Shaping a minibinder for a Metallosphaera oxidoreductase

A loop lysine, flanked by acidic residues, was the most distinctive feature of this site on the target, an FAD-dependent oxidoreductase from Metallosphaera. Facing it was a helical minibinder of 78 residues. All structures and effects on binding described here were computed, not measured.

Target sequence: MQKVIVIGGGITGLLVSYYLGGSPTVIEMNSTPKNSLNSLWTVIPPLCGELREICDSSAREYQALGSELGTRTSWKEVIRVPPRGDKILSKKETKEIEPMLEVESEVLGKALHIHGEALLNRLGRNVLREKVVGLSVEKDEVIGLKTDRGSIKGDIYIFAIGSDEQGLFRDLVEIKSYKGHVVVSPPLGIRNVLILDDRLGVEGFDYALLNGDSYISNDPQVEMEQVEKTLQVFTKYLKRQIEPKEIRVGFRSVSKTGLPIADKIFENAVLVTGYRFGWALAPYLAKEAIKLAGIQ

Starting binder sequence: SDEEADRAYEELFDAIEKFLPPDSNEAYTLYFEILRYARRKNNAKLFYRVYNALQKKDPSPKLKRQVERARELFLKKQ

This is the structural model for those sequences.
């Protein structure tokens, strides 16, 4: 029986473990999977470009997972302001589907909002809180992991590390880390996924999440200028004051091409990463990693 | 830079050939590192320089399969 080690306890790594029946050991250096937690928790297929069909499939997968695991999901329309396409909703038509908006809009399609924290908690099994600091390699095989607490050995290694913060694969792949802020708010009364100017917002079950800033940085500190810009956009369109409960900082991996990376980097090791909307591609990348690793 | 990295890996290959026992685990570990680098950078000249050197060796069946998989992966990515 092959021992599988998953490196990275974000949504992709946890889905690898889940699809393998929870048997893998998952190694995560943070006490929480910060980058997966510090996101919009929403799969928005209209924004996936040429990968839209994969994102549509992922949304259905998350709905099925939510039903199976008893965690909440909600389908929503995606509304863009200002409209950019041919099918423009009048102010009156927009207000019928989103009462707080008094502007013209465009409906882009459907999205799935996921209670991300609840799902991550239900998927989190057999997780070791350790930091992988190096690999022991012999010929074309990983023969062990060096961690801040010792060494860990398995037969197959799946690296689902997001932005590669430690640079373990800096010489093998080109990944840029993009910083963004998520404003956590009490419910705002919005019904749909809103794309307002260059910012995104969604209301979940007892919260709202607002984000949309994106720039290259490794600095984990909150930059209030970016938060204030997000708040200004939503205040402008919703015509109400927004009282943040929390500001989260997340880092997104983006490959040079903007497309995901899934690659067998050693005889017994796979790397998956490199897509800005990590939740949207995670089910696909998890299944691709299992396939590339030759499991089952 | 890519040019500096390419040169460094070519020098590494020369050093392996000159200074390491030809069938040592250390030599093979470094050969595979160069093959992976060359594939990621689409550097066919470096890739086949190393691959052809490995073809002159008499490795175990497992190593032979691993070398051929490296070639297959290189061609697939082209």
């Amino acid at each position: 029986m092959q021992k599988v080690i998953v490196i990275g306890g974000g949504i992709t790594g946890l889905l690898v473990s889940y699809y393998l029946g929870g048997s893998p050991t998952v190694i995560e250096m943070n006490s929480t999977p910060k980058n997966s937690l510090n996101s919009l928790w929403t799969v928005i297929p209209p924004l996936c470009g040429e990968l839209r069909e994969i994102c549509d499939s992922s949304a259905r997968e998350y709905q099925a997972l939510g039903s199976e695991l008893g965690t909440r999901t909600s389908w929503k329309e995606v509304i863009r302001v200002p409209p950019r396409g041919d099918k423009i909703l009048s102010k009156k038509e927009t207000k019928e589907i989103e009462p707080m908006l008094e502007v013209e809009s465009e409906v882009l399609g459907k999205a799935l909002h996921i209670h991300g924290e609840a799902l991550l908690n239900r998927l989190g099994r057999n997780v070791l809180r350790e930091k992988v600091v190096g690999l022991s390699v012999e010929k074309d095989e990983v023969i062990g992991l060096k961690t801040d607490r010792g060494s860990i050995k398995g037969d197959i290694y799946i690296f689902a590390i997001g932005s590669d913060e430690q640079g373990l694969f800096r010489d093998l792949v080109e990944i840029k880390s993009y910083k963004g802020h998520v404003v956590v708010s009490p419910p705002l009364g919005i019904r749909n996924v809103l794309i307002l100017d260059d910012r995104l917002g969604v209301e979940g079950f007892d919260y709202a999440l607002l984000n949309g800033d994106s720039y290259i940085s490794n600095d984990p500190q909150v930059e209030m200028e970016q938060v204030e810009k997000t708040l200004q956009v939503f205040t402008k369109y919703l015509k109400r004051q927004i009282e943040p409960k929390e500001i989260r900082v997340g880092f997104r991996s983006v490959s040079k091409t903007g497309l995901p990376i899934a690659d067998k980097i050693f005889e017994n090791a796979v790397l998956v990463t490199g897509y800005r909307f990590g939740w949207a591609l995670a089910p696909y990348l998890a299944k691709e990693a299992i396939k590339l690793a030759g499991i089952q | 830079s890519d040019e500096e990295a390419d040169r460094a890996y070519e020098e590494l290959f020369d050093a392996i050939e000159k200074f390491l026992p030809p069938d040592s685990n250390e030599a093979y570990t470094l050969y595979f590192e160069i093959l992976r680098y060359a594939r990621r950078k689409n550097n066919a000249k470096l890739f086949y320089r190393v691959y052809n050197a490995l073809q002159k060796k008499d490795p175990s069946p497992k190593l032979k399969r691993q070398v051929e998989r490296a070639r297959e992966l290189f061609l697939k990515k082209q």

That lysine was the target's K139; throughout, numbers above 78 belong to the target and the rest to the binder. Binder helix 2 placed N25, Y28, T29 and F32 around K139, then continued through R36, R39 and R40 toward the target's D140, L172 and D263. Helix 4 added L63 against K139 and basic side chains opposite E141 and E267. Each round modified the current lead, initially the starting design.

In round 1, the binder bearing R39Y and L63V was predicted to engage the target less tightly than the current lead. R39 had formed a salt bridge with D263, and L63 had rested against K139. The variant could not be placed reliably. Tyrosine cannot supply arginine's charge, a plausible cost, although the replacements were not tested separately.

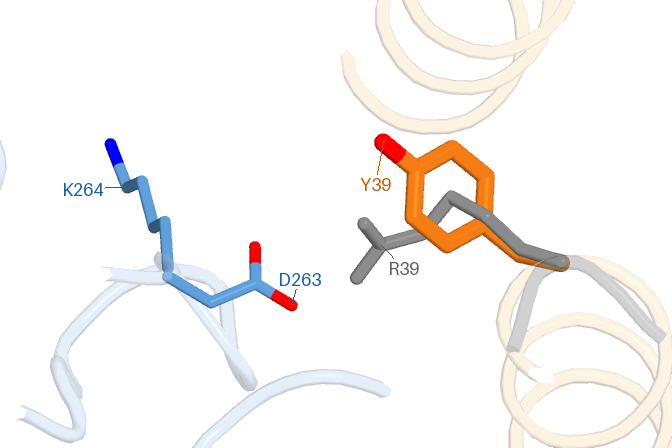
R39Y overlaid on the earlier pose, with the old side chain gray, the new one orange, and target residues D263 and K264 blue. These views use one predicted model apiece and draw its polar contacts as dashes; the description keeps to bonds found in a majority of the models.

In round 2, the computed effect of F32H on binding was negative. The phenyl ring had lain against K139 and D140, and no dependable arrangement emerged with histidine. A smaller, more polar ring probably covered the lysine's hydrocarbon stem less well.

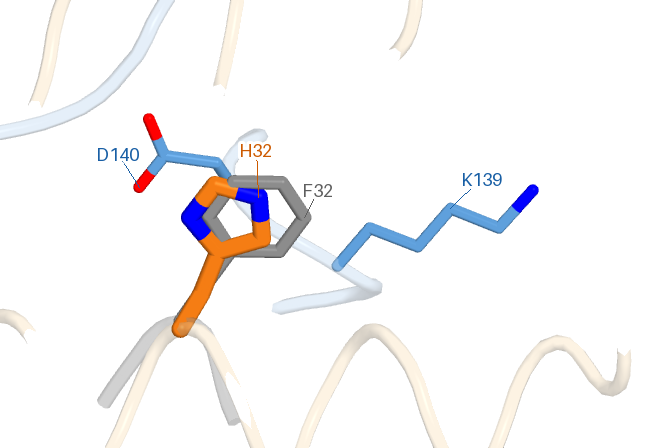
F32H beside target residues K139 and D140.

Given R40M in round 3, the binder was expected to bind far better, and it became the current lead. Arginine had touched L172, whereas methionine lay against both L172 and D263. Elsewhere, Y9 gained a hydrogen bond to D171 and R36 reached I265, while packing loosened between N25 and E138 and between Y28 and K139. A flexible, nonpolar side chain apparently suited the surface around the leucine better than a charged one.

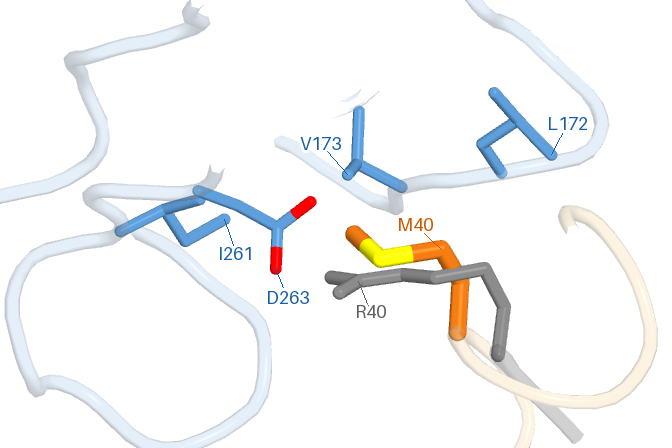
R40M among target residues L172, V173, I261 and D263.

When F32H and L63Y were introduced in round 4, predicted binding weakened greatly. Both original side chains had pressed against K139, with F32 also covering D140, and the variant had no trustworthy placement. Histidine had already been unfavorable alone; whether the bulky tyrosine added to the damage remained unclear.

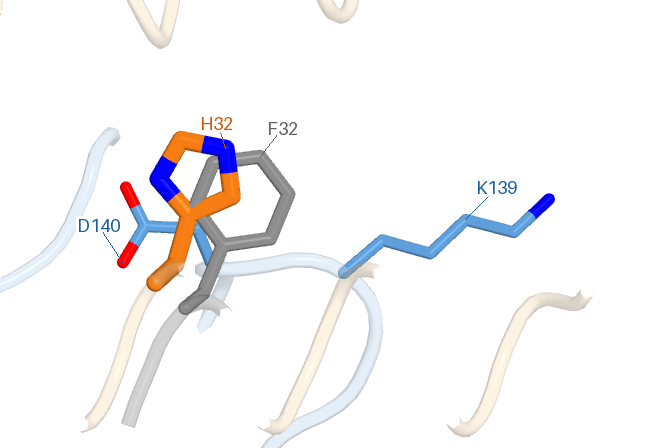
F32H with the target's K139 and D140.

The T29Q and M40Y mutant of round 5 was expected to bind much less avidly than the current lead. T29 had touched V137 and hydrogen-bonded to the K139 backbone, while M40 had fitted against L172 and D263. The new contacts were uncertain. Glutamine may have overshot the backbone partner, or the rigid tyrosine may have fitted poorly where methionine could bend.

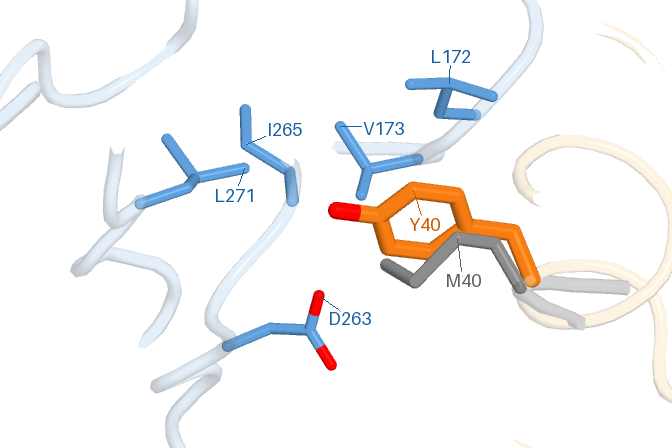
M40Y overlaid on the earlier pose, near target residues L172, V173, D263 and I265.

In round 6, the R36H variant's affinity was estimated to be far lower than the current lead's. R36 had paired its charge with D140 while lying along I265 and F266. No convincing complex emerged with histidine, which is shorter and mostly neutral, and so probably could not do both jobs.

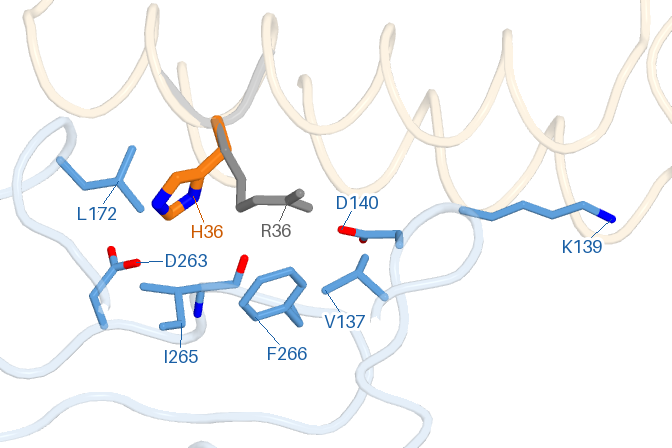
R36H overlaid on the earlier pose, near target residues D140, L172, I265 and F266.

In round 7, the binder carrying N25Q and M40R was predicted to hold the target much less tightly. N25 had hydrogen-bonded to E138 and K139, and M40 had contacted L172 and D263. The variant's position was unresolved. Restoring arginine undid the favorable replacement of round 3, so the loss said little about glutamine itself.

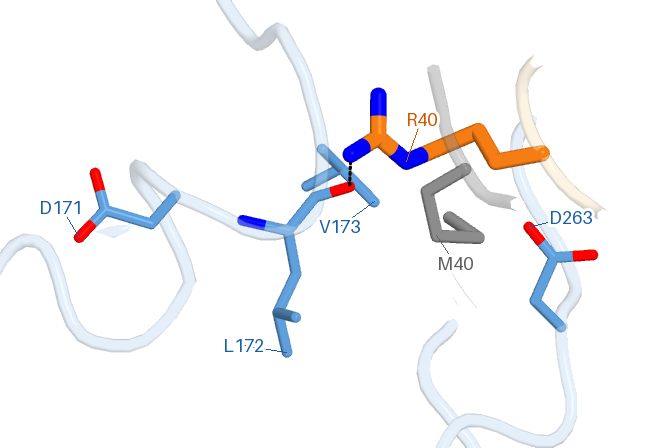
M40R among target residues D171, L172, V173 and D263.

In round 8, the modelled effect of Y28W with L63E was strongly negative. Tryptophan settled against K139, which tyrosine had only grazed, and glutamate kept leucine's contact with that lysine while adding a salt bridge. However, N25 stopped packing against K139, and Q66 lost its hydrogen bond to E141. These contacts did not readily explain so large a decline, a reminder that attractive local interactions can accompany a poorer design.

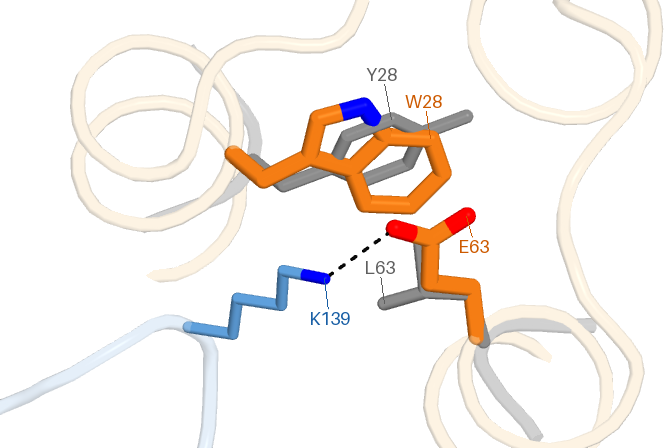
L63E and Y28W around the target's K139.

With S60D and L63V in round 9, the binder was predicted to bind better, and both replacements were carried forward. S60, in a binder loop, had lacked a steady partner, whereas aspartate formed a salt bridge with K139. Valine preserved the packing on that lysine. Q66 gained contact with D140 and E267, and R69 left the like-charged K264 and paired with D140. Offering K139 an acid from the loop while keeping position 63 nonpolar may have helped, though neither replacement could be credited alone.

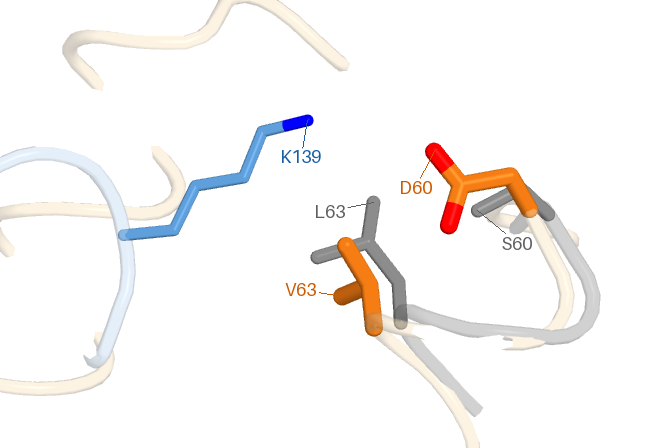
L63V and S60D around the target's K139.

Introducing F32Y and R65N in round 10 sharply weakened computed binding. Tyrosine still lay against K139 and D140, but asparagine made no lasting contact where R65 had paired with E267. M40 reached I265, yet N25 lost its hydrogen bond to K139, and Q66 and R69 lost hold of D140. The missing charge, a hydroxyl disturbing the target loop, or both could have been responsible.

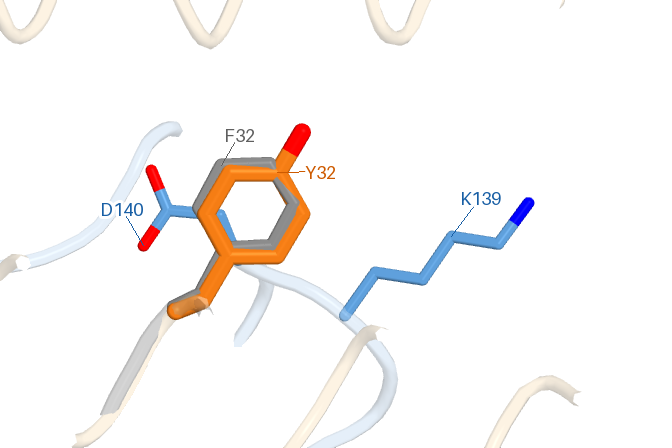
F32Y beside target residues K139 and D140.

The R39Y and R65H mutant of round 11 was predicted to bind far less avidly than the current lead. R39 had engaged D263 and the K264 backbone, and R65 had paired with E267. No reliable structure showed the new contacts, but removing positive charges opposite these acids was a likely cost.

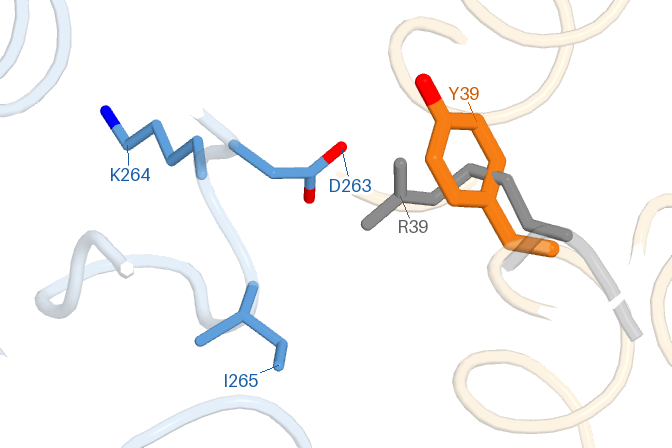
R39Y overlaid on the earlier pose, near target residues D263, K264 and I265.

In round 12, affinity with N25H and R39K was estimated to be much lower, and the variant's placement was uncertain. Lysine kept the charge but lacked the branched guanidinium group that may have let R39 hold D263 and the K264 backbone together. Alternatively, histidine may have failed to reproduce N25's hydrogen bonds to E138 and K139.

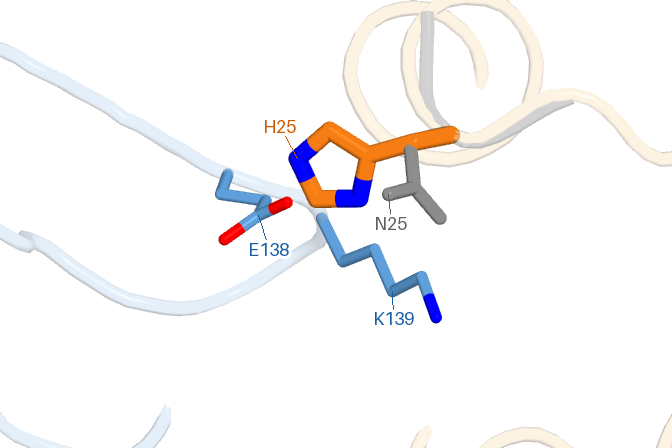
N25H overlaid on the earlier pose, beside target residues E138 and K139.

In round 13, the binder bearing K62A and R65P was modelled as engaging the target far less tightly. The original residues had formed salt bridges with E141 and E267, respectively, which neither new side chain could supply. No dependable complex emerged. Proline, lacking a backbone amide hydrogen, may also have distorted helix 4.

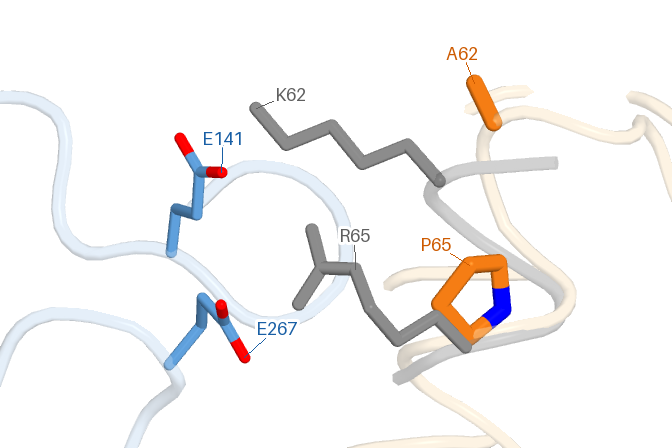
K62A and R65P overlaid on the earlier pose, with target residues E141 and E267.

In round 14, the predicted effect of D14E was about neutral, and the current lead was retained. Neither acid made steady contact with the target from this helix 1 position, which probably explained the tolerance. R69 moved back near K264 without an evident penalty.

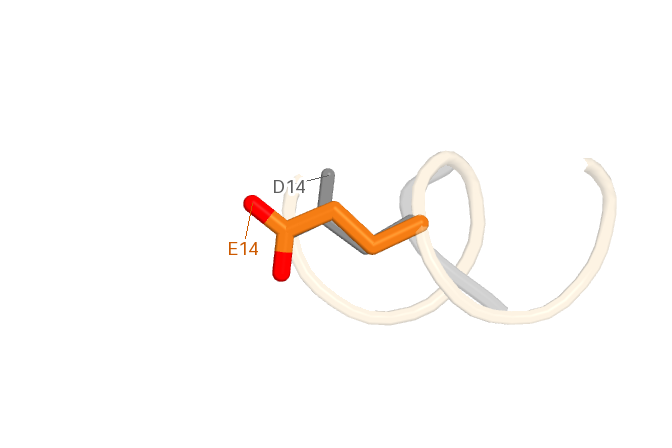
D14E, with no target residue close enough to be drawn.

Given F32D and R65I in round 15, the binder was expected to bind far worse, and it could not be positioned with confidence. Aspartate removed the ring covering K139 and D140 and may have been repelled by the latter. Isoleucine, meanwhile, could not maintain R65's salt bridge with E267.

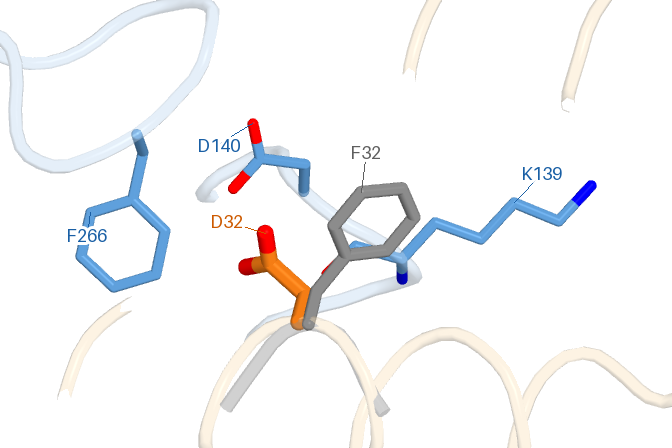
F32D overlaid on the earlier pose, near target residues K139, D140 and F266.

When E33A and A70N were introduced in round 16, predicted binding improved, and this variant became the current lead. A70 had lacked a steady contact, whereas asparagine hydrogen-bonded to D140. Position 33 had no regular partner before or after, though removing its negative charge might have eased the approach to an acidic site. The gain, attributable only to the pair, came even though R69 lost its salt bridge with D140 and its packing on E267 and sat near K264 again.

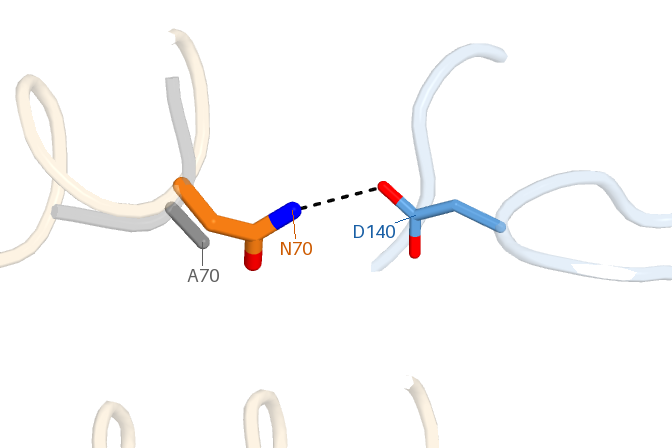
A70N beside the target's D140.

In round 17, the affinity of the N25W and K62N variant was estimated to be far below the current lead's. N25 had hydrogen-bonded to E138 and K139, and K62 had paired with E141. The new arrangement was unresolved, but tryptophan may have crowded a small polar site, and asparagine could not replace lysine's reach or charge.

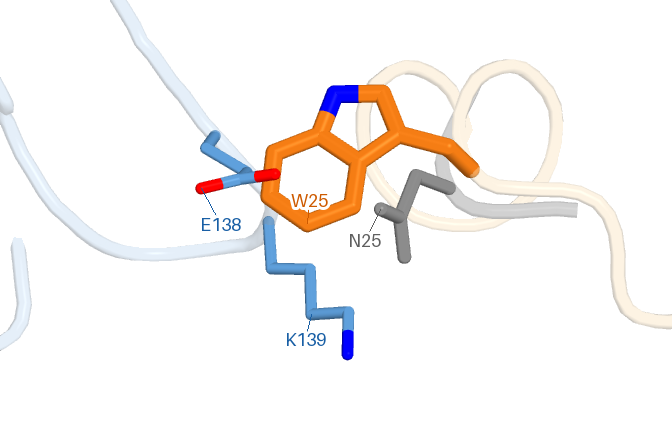
N25W overlaid on the earlier pose, beside target residues E138 and K139.

The best design overall was that of round 16. It carried E33A, R40M, S60D, L63V and A70N, and was predicted to bind far better than the starting design, with a confidently modelled interface.

Final binder sequence: SDEEADRAYEELFDAIEKFLPPDSNEAYTLYFAILRYARMKNNAKLFYRVYNALQKKDPDPKVKRQVERNRELFLKKQ

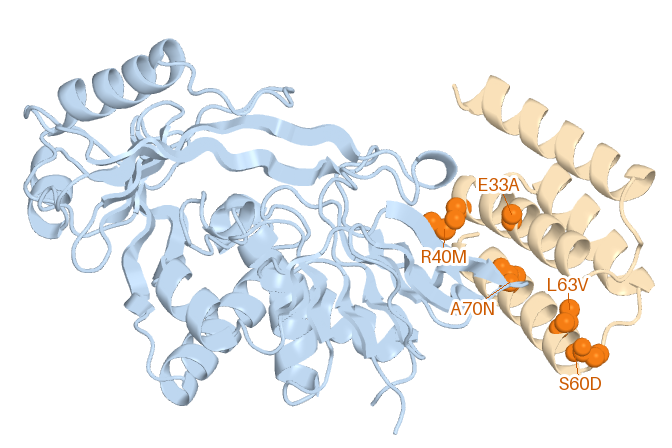
The final complex, with the target pale blue, the binder pale orange, and side chains that differ from the start as orange spheres.

Taken together, the predictions favored a binder that enclosed the target's K139 loop with compact hydrogen-bonding residues at 25 and 29, phenylalanine at 32 and a modest aliphatic side chain at 63. Against the target's L172 and I265 they favored flexible, nonpolar methionine at 40, the only replacement to give a large gain alone. The surrounding acids were best met by arginine at 36 and, on evidence from paired replacements, by arginine at 39, lysine at 62 and asparagine at 70. Aspartate at 60 and arginine at 65 also belonged to the favored sequence, although their salt bridges were not among the final model's contacts.

The predictions argued against histidine at 32 or 36 and arginine at 40. Less directly, they discouraged enlarging residues 25 or 29, combining tryptophan at 28 with glutamate at 63, and stripping positive charge from positions facing the target's acids.